The target was the Activator of Hsp90 ATPase homologue 1/2-like C-terminal domain-containing protein from Planctomycetales.

Target sequence: MVAESSEEKLVLRRHYAAVPEVVFQVWTTPDSMRRWFRPSQEFTHQLIEIDLRVGGQYRVSFESPEGIVDVLTGEFLEVAPPHKLVYSWIWEEPNEHAGIETQVTVEFLEQDGGTELVLTHERFTKPDMKERHLGGWSGALDLLSESCDR

Starting minibinder sequence: SLTAGNLSPEEKEELEIQKAIAAEKIFRLERLLREVKAIFNEARAAHGGDPEDPEVKEINAELKAVLQVFKKRFKFLRGIFFGLKEILEAN

Computed backbone of the complex, before any changes:
Amino acid sequence: MVAESSEEKLVLRRHYAAVPEVVFQVWTTPDSMRRWFRPSQEFTHQLIEIDLRVGGQYRVSFESPEGIVDVLTGEFLEVAPPHKLVYSWIWEEPNEHAGIETQVTVEFLEQDGGTELVLTHERFTKPDMKERHLGGWSGALDLLSESCDR
Amino acid sequence: SLTAGNLSPEEKEELEIQKAIAAEKIFRLERLLREVKAIFNEARAAHGGDPEDPEVKEINAELKAVLQVFKKRFKFLRGIFFGLKEILEAN
């Protein structure tokens, strides 16, 4: 993984053997998200709801094995399959960063018969927020390989 | 809506304070849990981290017991938080 970051922005890059159409589908399909979209395999989801269109909303819960439950919500700002998504990212209470609106851009670029995924997460406003999101994204993108490298 | 409910402004303020206290207790408990897990991670690493190592198994059993205490406390605090949130949103 290659990470580039600043005070308010996180950039991660990963290569997957699957073509962009497949990676985009895995990224946006609730059943697929249950397998990859979590910090580690020990997390579960009570809720994944997605309305995949510009102006559509999504809501995802994450439950840790210790019983910590966080709920993520947001709105799709750009939906351009198979190559690009832009959506907002806001944690619900009670979360230490609740209500802070950040933005995620995901690009699914054709590379060497597979996909270079470029994830940009920006508008972090708290000192520890970016680093905690780096940890979570790193885990999720590792799990994504299980669906996208076979 | 909270702006047009049966609660006085003073009562709404008090419930908002109580909700904020519950949230802060949750955040403090989460930070403590991270510290506890870091301590257990270091202990396992000192024994090579092999899940079949008897010392690692004992450390994991101790952690499991500690995590049950955290789990009960999180459940309790979340119950308080969401109970207050529901009252505030209904009023």

All structures and binding effects described here were computed, not measured, and may be mistaken.

The first design carried E30K in the binder's first helix, where Glu30 lay against target Ile68 and close to the like charge of target Asp70. The change was predicted to help binding. Lys30 kept the contact with Ile68 and formed salt bridges with target Asp70 and Glu96, although binder Arg31 lost its own bridge to Glu96 and binder Leu67 eased away from target Glu66. Turning a repulsion into an attraction probably explained the gain, and E30K was carried forward.

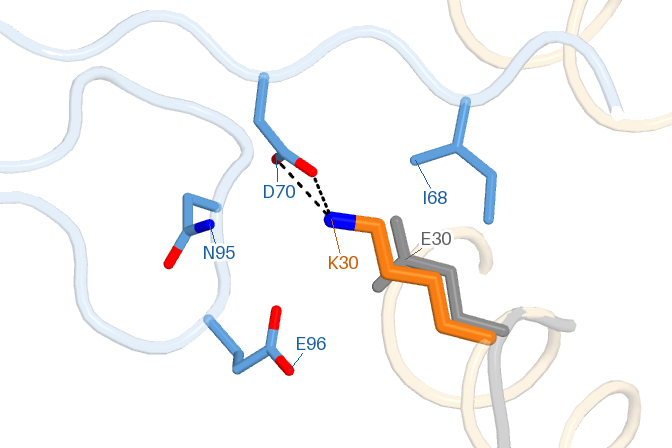
Close-up of E30K with target Ile68, Asp70, Asn95 and Glu96, showing the old side chain in gray, the new one in orange and target residues in blue. In every panel, a dashed line is a polar contact in that particular model; a bond that most other predictions lack is treated as absent in the text.

L33H and F74R together replaced binder Leu33, which rested on target Glu66, and Phe74 of the second helix, which rested on target Ile68. Engineered into the best design so far, the pair greatly loosened predicted binding. No reliable bound arrangement emerged. Putting polar side chains at two hydrophobic positions may have spoiled the packing, but their separate effects could not be told apart.

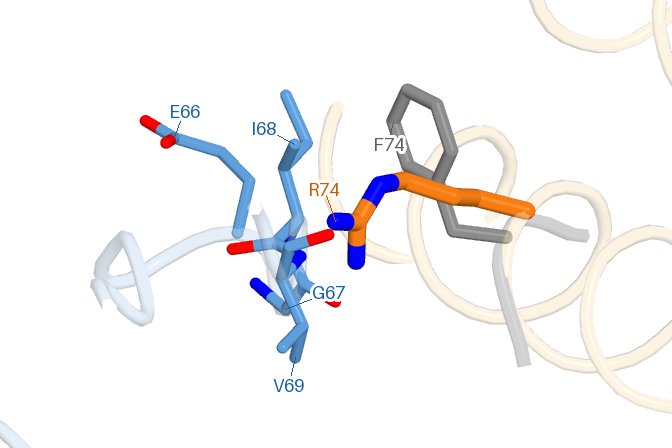
F74R, with the variant laid onto the earlier design's pose, beside target Glu66, Gly67, Ile68 and Val69.

K30G removed the binder side chain that touched target Ile68 and paired with Asp70 and Glu96. With this mutation, the binder ended up binding far worse in the prediction. It could not be placed on the target with confidence. Glycine offers neither charge nor packing surface and tends to destabilize helices, and any of these could have contributed.

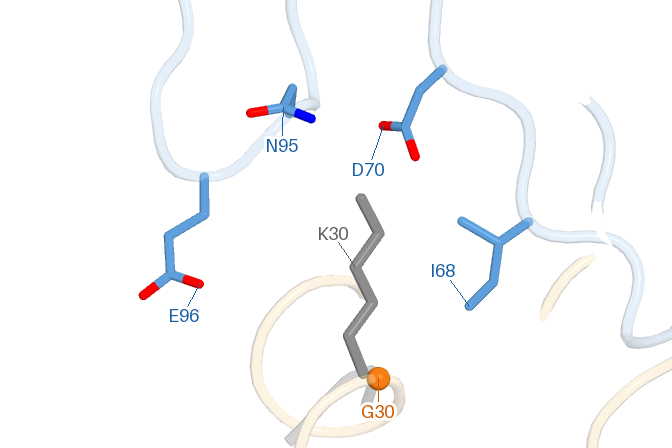
K30G with target Ile68, Asp70, Asn95 and Glu96.

R28P put a proline into the binder's first helix in place of Arg28, which had no consistent contact with the target. The change was roughly neutral for computed binding and was not kept. Pro28 likewise made no lasting contact. Elsewhere, binder Arg78 gained a salt bridge to target Glu63 and a hydrogen bond to the Gly67 backbone, and binder Phe82 met target Val69, while binder Lys37 lost its packing against target Glu66. Proline usually disturbs a helix, and the contacts did not show why it was tolerated here.

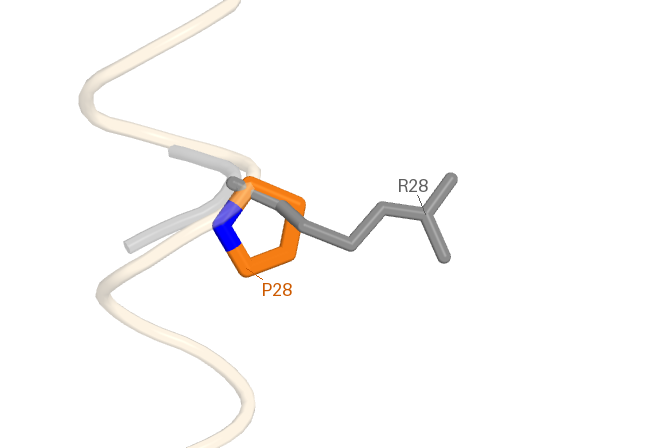
R28P, with no target residue near enough to be drawn.

The next design combined K30I with L67R. Binder Lys30 had engaged target Ile68, Asp70 and Glu96, whereas Leu67, on the second helix, only grazed target Glu66. Introduced into the best design so far, these mutations sharply weakened modelled binding. The complex had no dependable geometry. Isoleucine cannot form the lysine's salt bridges, a likely cause in view of K30G, though Arg67 may have added to the loss.

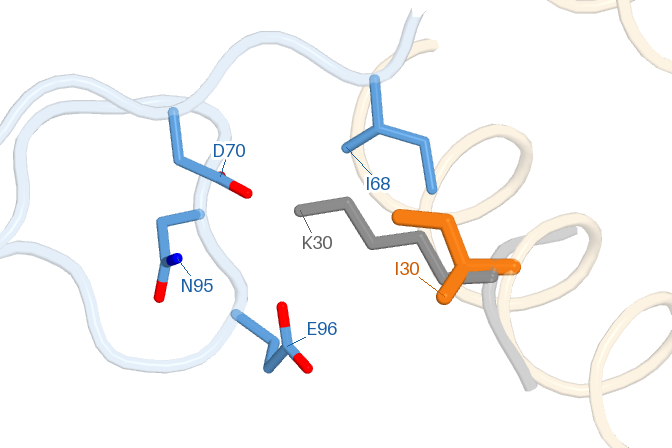
K30I, with the variant superimposed on the earlier design's pose, beside target Ile68, Asp70, Asn95 and Glu96.

F81L altered the binder's second helix where Phe81 lay across Glu93 and Pro94 in a target loop. The resulting binder was predicted to bind far worse. Its position on the target became uncertain. Because leucine is also hydrophobic, the result suggested that this site needed the size or flat face of an aromatic ring, which stacks well against proline.

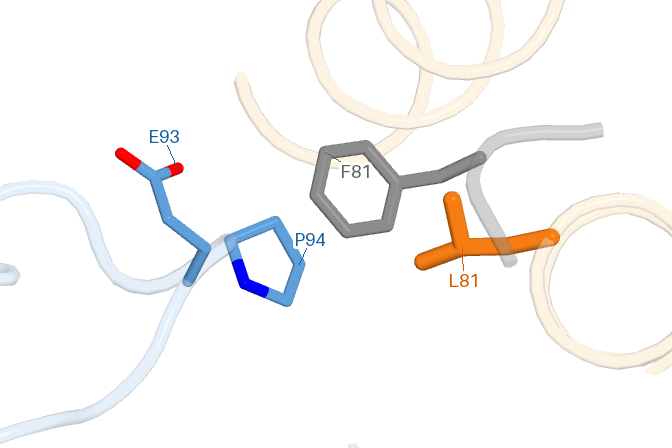
F81L with target Glu93 and Pro94.

E13I and F81H were then made together. Glu13, on the binder's first helix, had no stable partner on the target, while binder Phe81 covered target Glu93 and Pro94. The double change hurt predicted binding. His81 still touched both residues, but binder Phe82 lost target Pro94, and binder Lys85 gained a salt bridge to target Glu92 while nearing the like charge of Arg59. The loss was milder than with leucine, perhaps because histidine retained a flat ring, although the share of E13I was unknown.

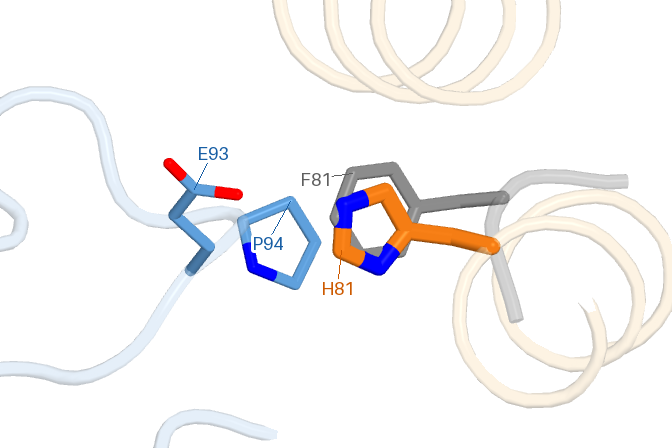
F81H with target Glu93 and Pro94.

F74V shortened the binder side chain that leaned on target Ile68. Built into the best design so far, the mutation approximately preserved predicted binding, and it was not adopted. Val74 still reached Ile68. Binder Leu67 settled against target Glu66, while binder Ile26 and Lys37 lost their packing against target Pro94 and Glu66, respectively. A small hydrophobic side chain thus appeared sufficient at position 74.

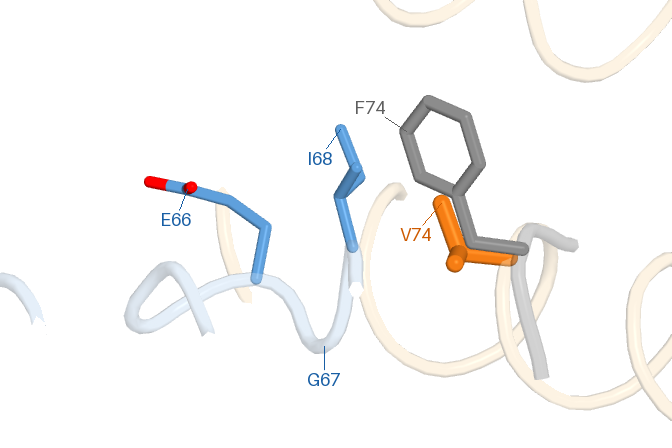
F74V with target Glu66, Gly67 and Ile68.

L67A trimmed binder Leu67, which made only glancing contact with target Glu66. With alanine there, the binder ended up binding better in the model. Ala67 sat against Glu66, binder Lys71 formed a backbone-to-backbone hydrogen bond with that residue, and binder Lys71 and Phe74 both met target Gly67, although binder Lys37 lost its packing against Glu66. The smaller side chain probably let the second helix approach this target loop more closely. L67A was retained alongside E30K.

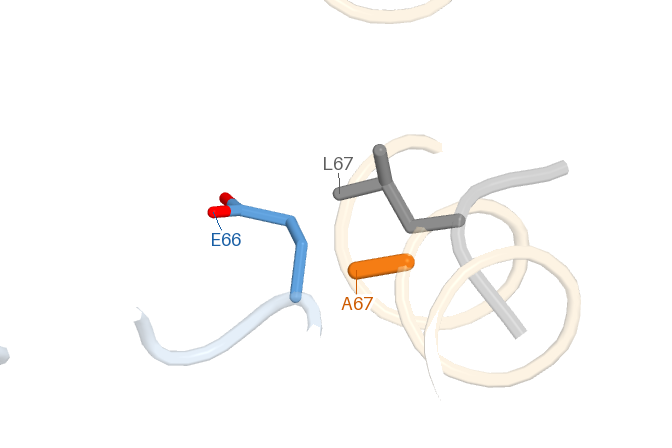
L67A with target Glu66.

K19G and K71Y replaced two binder lysines. Lys19, on the first helix, just brushed target Glu93, whereas Lys71 lay against target Glu66 and Gly67 and made the backbone hydrogen bond to Glu66. The combined change was predicted to hurt binding severely. No trustworthy complex was obtained. A bulky tyrosine might have crowded the loop, or glycine might have weakened the first helix, but neither mutation was examined alone.

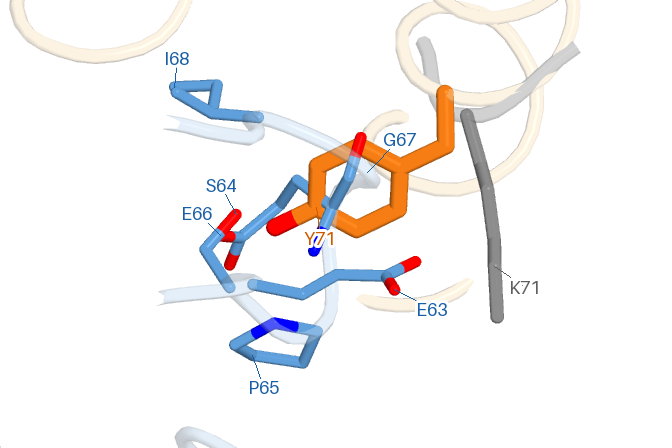
K71Y, with the variant laid onto the earlier design's pose, beside target Glu63, Ser64, Pro65, Glu66, Gly67 and Ile68.

K30R and K71H changed the binder lysine that met target Ile68, Asp70 and Glu96 and the one that met target Glu66 and Gly67. Engineered into the best design so far, they greatly loosened computed binding. His71 nevertheless kept the lysine's contacts, and Arg30 retained Ile68 and the bridge to Asp70, losing only the bridge to Glu96. That bridge may have mattered, but so modest a difference did not fully explain the large drop, which could have come from either mutation.

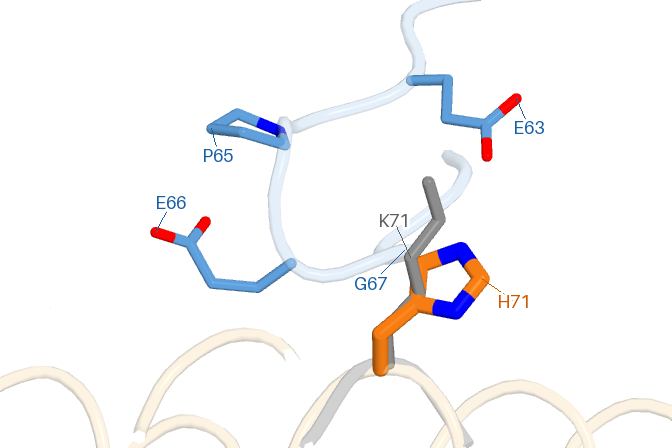
K71H with target Glu63, Pro65, Glu66 and Gly67.

L33R placed a positive charge where binder Leu33 touched target Glu66. After this mutation, the binder was expected to bind far worse. The prediction gave no convincing placement. Despite the acidic neighbour, the position seemed to need leucine's compact nonpolar surface more than an opposite charge, a reading also consistent with the earlier design containing L33H.

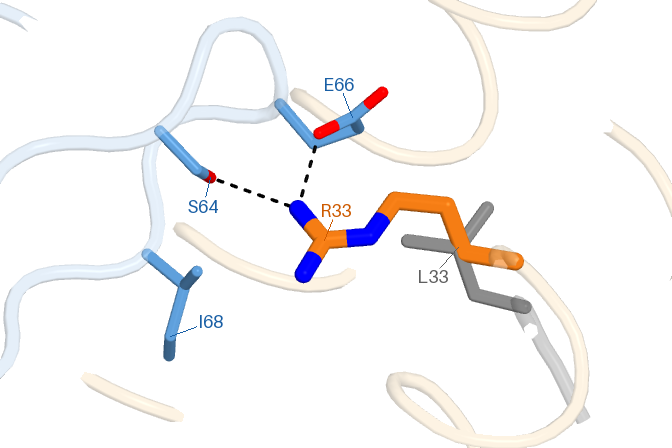
L33R with target Ser64, Glu66 and Ile68.

F74N substituted a small amide for binder Phe74, which now contacted target Gly67 and Ile68. The change badly hurt predicted binding. Asn74 still touched Ile68 and hydrogen-bonded to the Gly67 backbone, but the backbone bond between binder Lys71 and target Glu66 disappeared. Since valine had been tolerated, albeit before L67A, polarity was a likelier cause than reduced size.

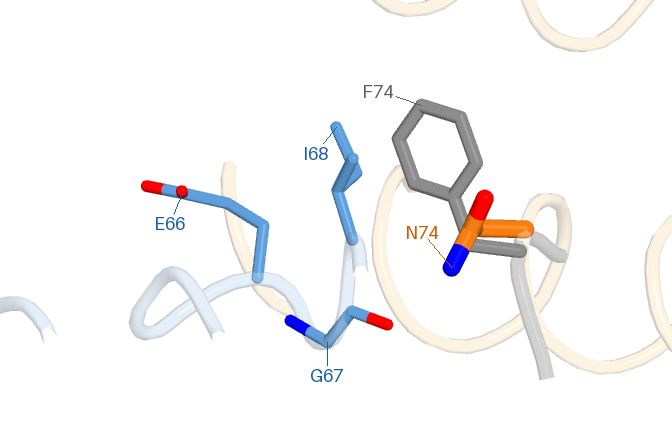
F74N with target Glu66, Gly67 and Ile68.

F27K replaced Phe27 of the binder's first helix, whose ring lay along target Pro94, Asn95 and Glu96. Added to the best design so far, the mutation left modelled binding about the same and was not carried forward. Lys27 touched only Pro94. Binder Ala23 also reached Pro94, and binder Arg34 and Arg78 formed salt bridges with target Glu96 and Glu63, respectively. These gains may have offset the losses, which included binder Ala67's contact with target Glu66 and binder Lys71's backbone bond to Glu66 and packing against Gly67.

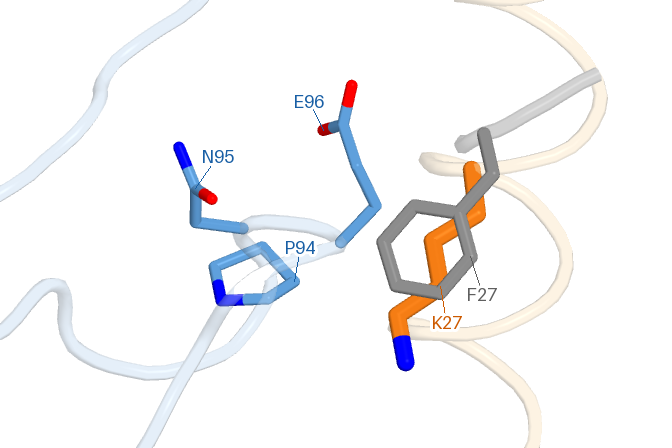
F27K with target Pro94, Asn95 and Glu96.

F27N and R78Y changed one residue on each of the two binder helices. Phe27 had contacted target Pro94, Asn95 and Glu96, while Arg78 had touched target Val69 and hydrogen-bonded to its backbone. With both mutations, the binder ended up binding better in the prediction, and both were kept. Asn27 hydrogen-bonded to the Pro94 backbone and stayed against Glu96. Tyr78 preserved the interactions with Val69 and also reached target Ile68 and Pro94, although binder Phe82 left Pro94. The tyrosine plausibly spanned a wider hydrophobic surface while the asparagine added a polar anchor, but neither could be credited alone.

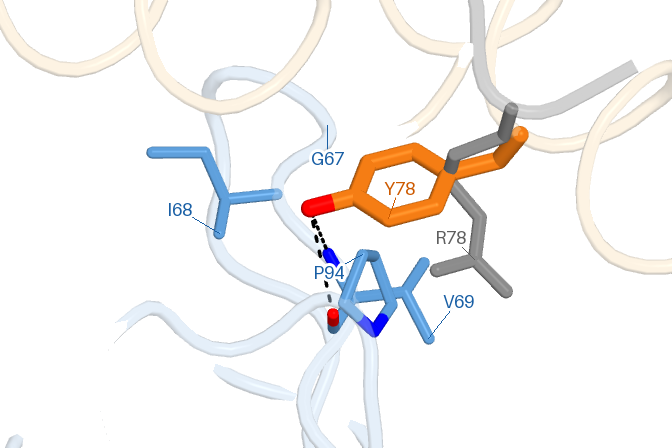
R78Y with target Gly67, Ile68, Val69 and Pro94.

The best design overall carried F27N, E30K, L67A and R78Y. It was predicted to bind far better than the starting design, with a confidently modelled interface.

Final sequence: SLTAGNLSPEEKEELEIQKAIAAEKINRLKRLLREVKAIFNEARAAHGGDPEDPEVKEINAELKAVAQVFKKRFKFLYGIFFGLKEILEAN

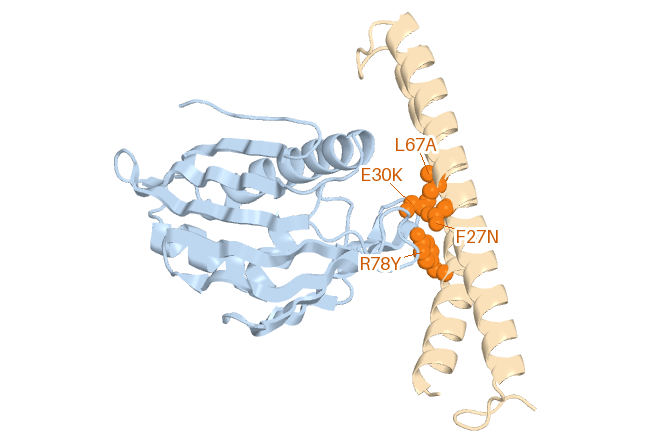
The whole final complex, with the target in pale blue, the binder in pale orange and the side chains that differ from the start as orange spheres.

Taken together, the predictions favored a binder whose two helices covered target Ile68, Val69 and Pro94 while complementing the surrounding acidic residues. On the first helix, they favored lysine at position 30, paired with target Asp70 and Glu96, and leucine at 33 against target Glu66. Position 27 was more permissive, accepting phenylalanine, lysine or, together with Tyr78, asparagine. On the second helix, they favored a small residue at 67 beside target Glu66, a hydrophobic one at 74 over target Ile68, tyrosine at 78 (tested only with Asn27) across the hydrophobic patch, and phenylalanine at 81 on target Glu93 and Pro94. Binder Lys71, with its backbone bond to target Glu66, seemed safest left alone, although it was only ever changed alongside another residue. The predictions disfavored an acidic residue or loss of the lysine at 30, arginine at 33, polar side chains at 74 and loss of the aromatic ring at 81. Even on this acidic surface, added positive charge improved predicted binding only at position 30, where it replaced a repulsion with salt bridges.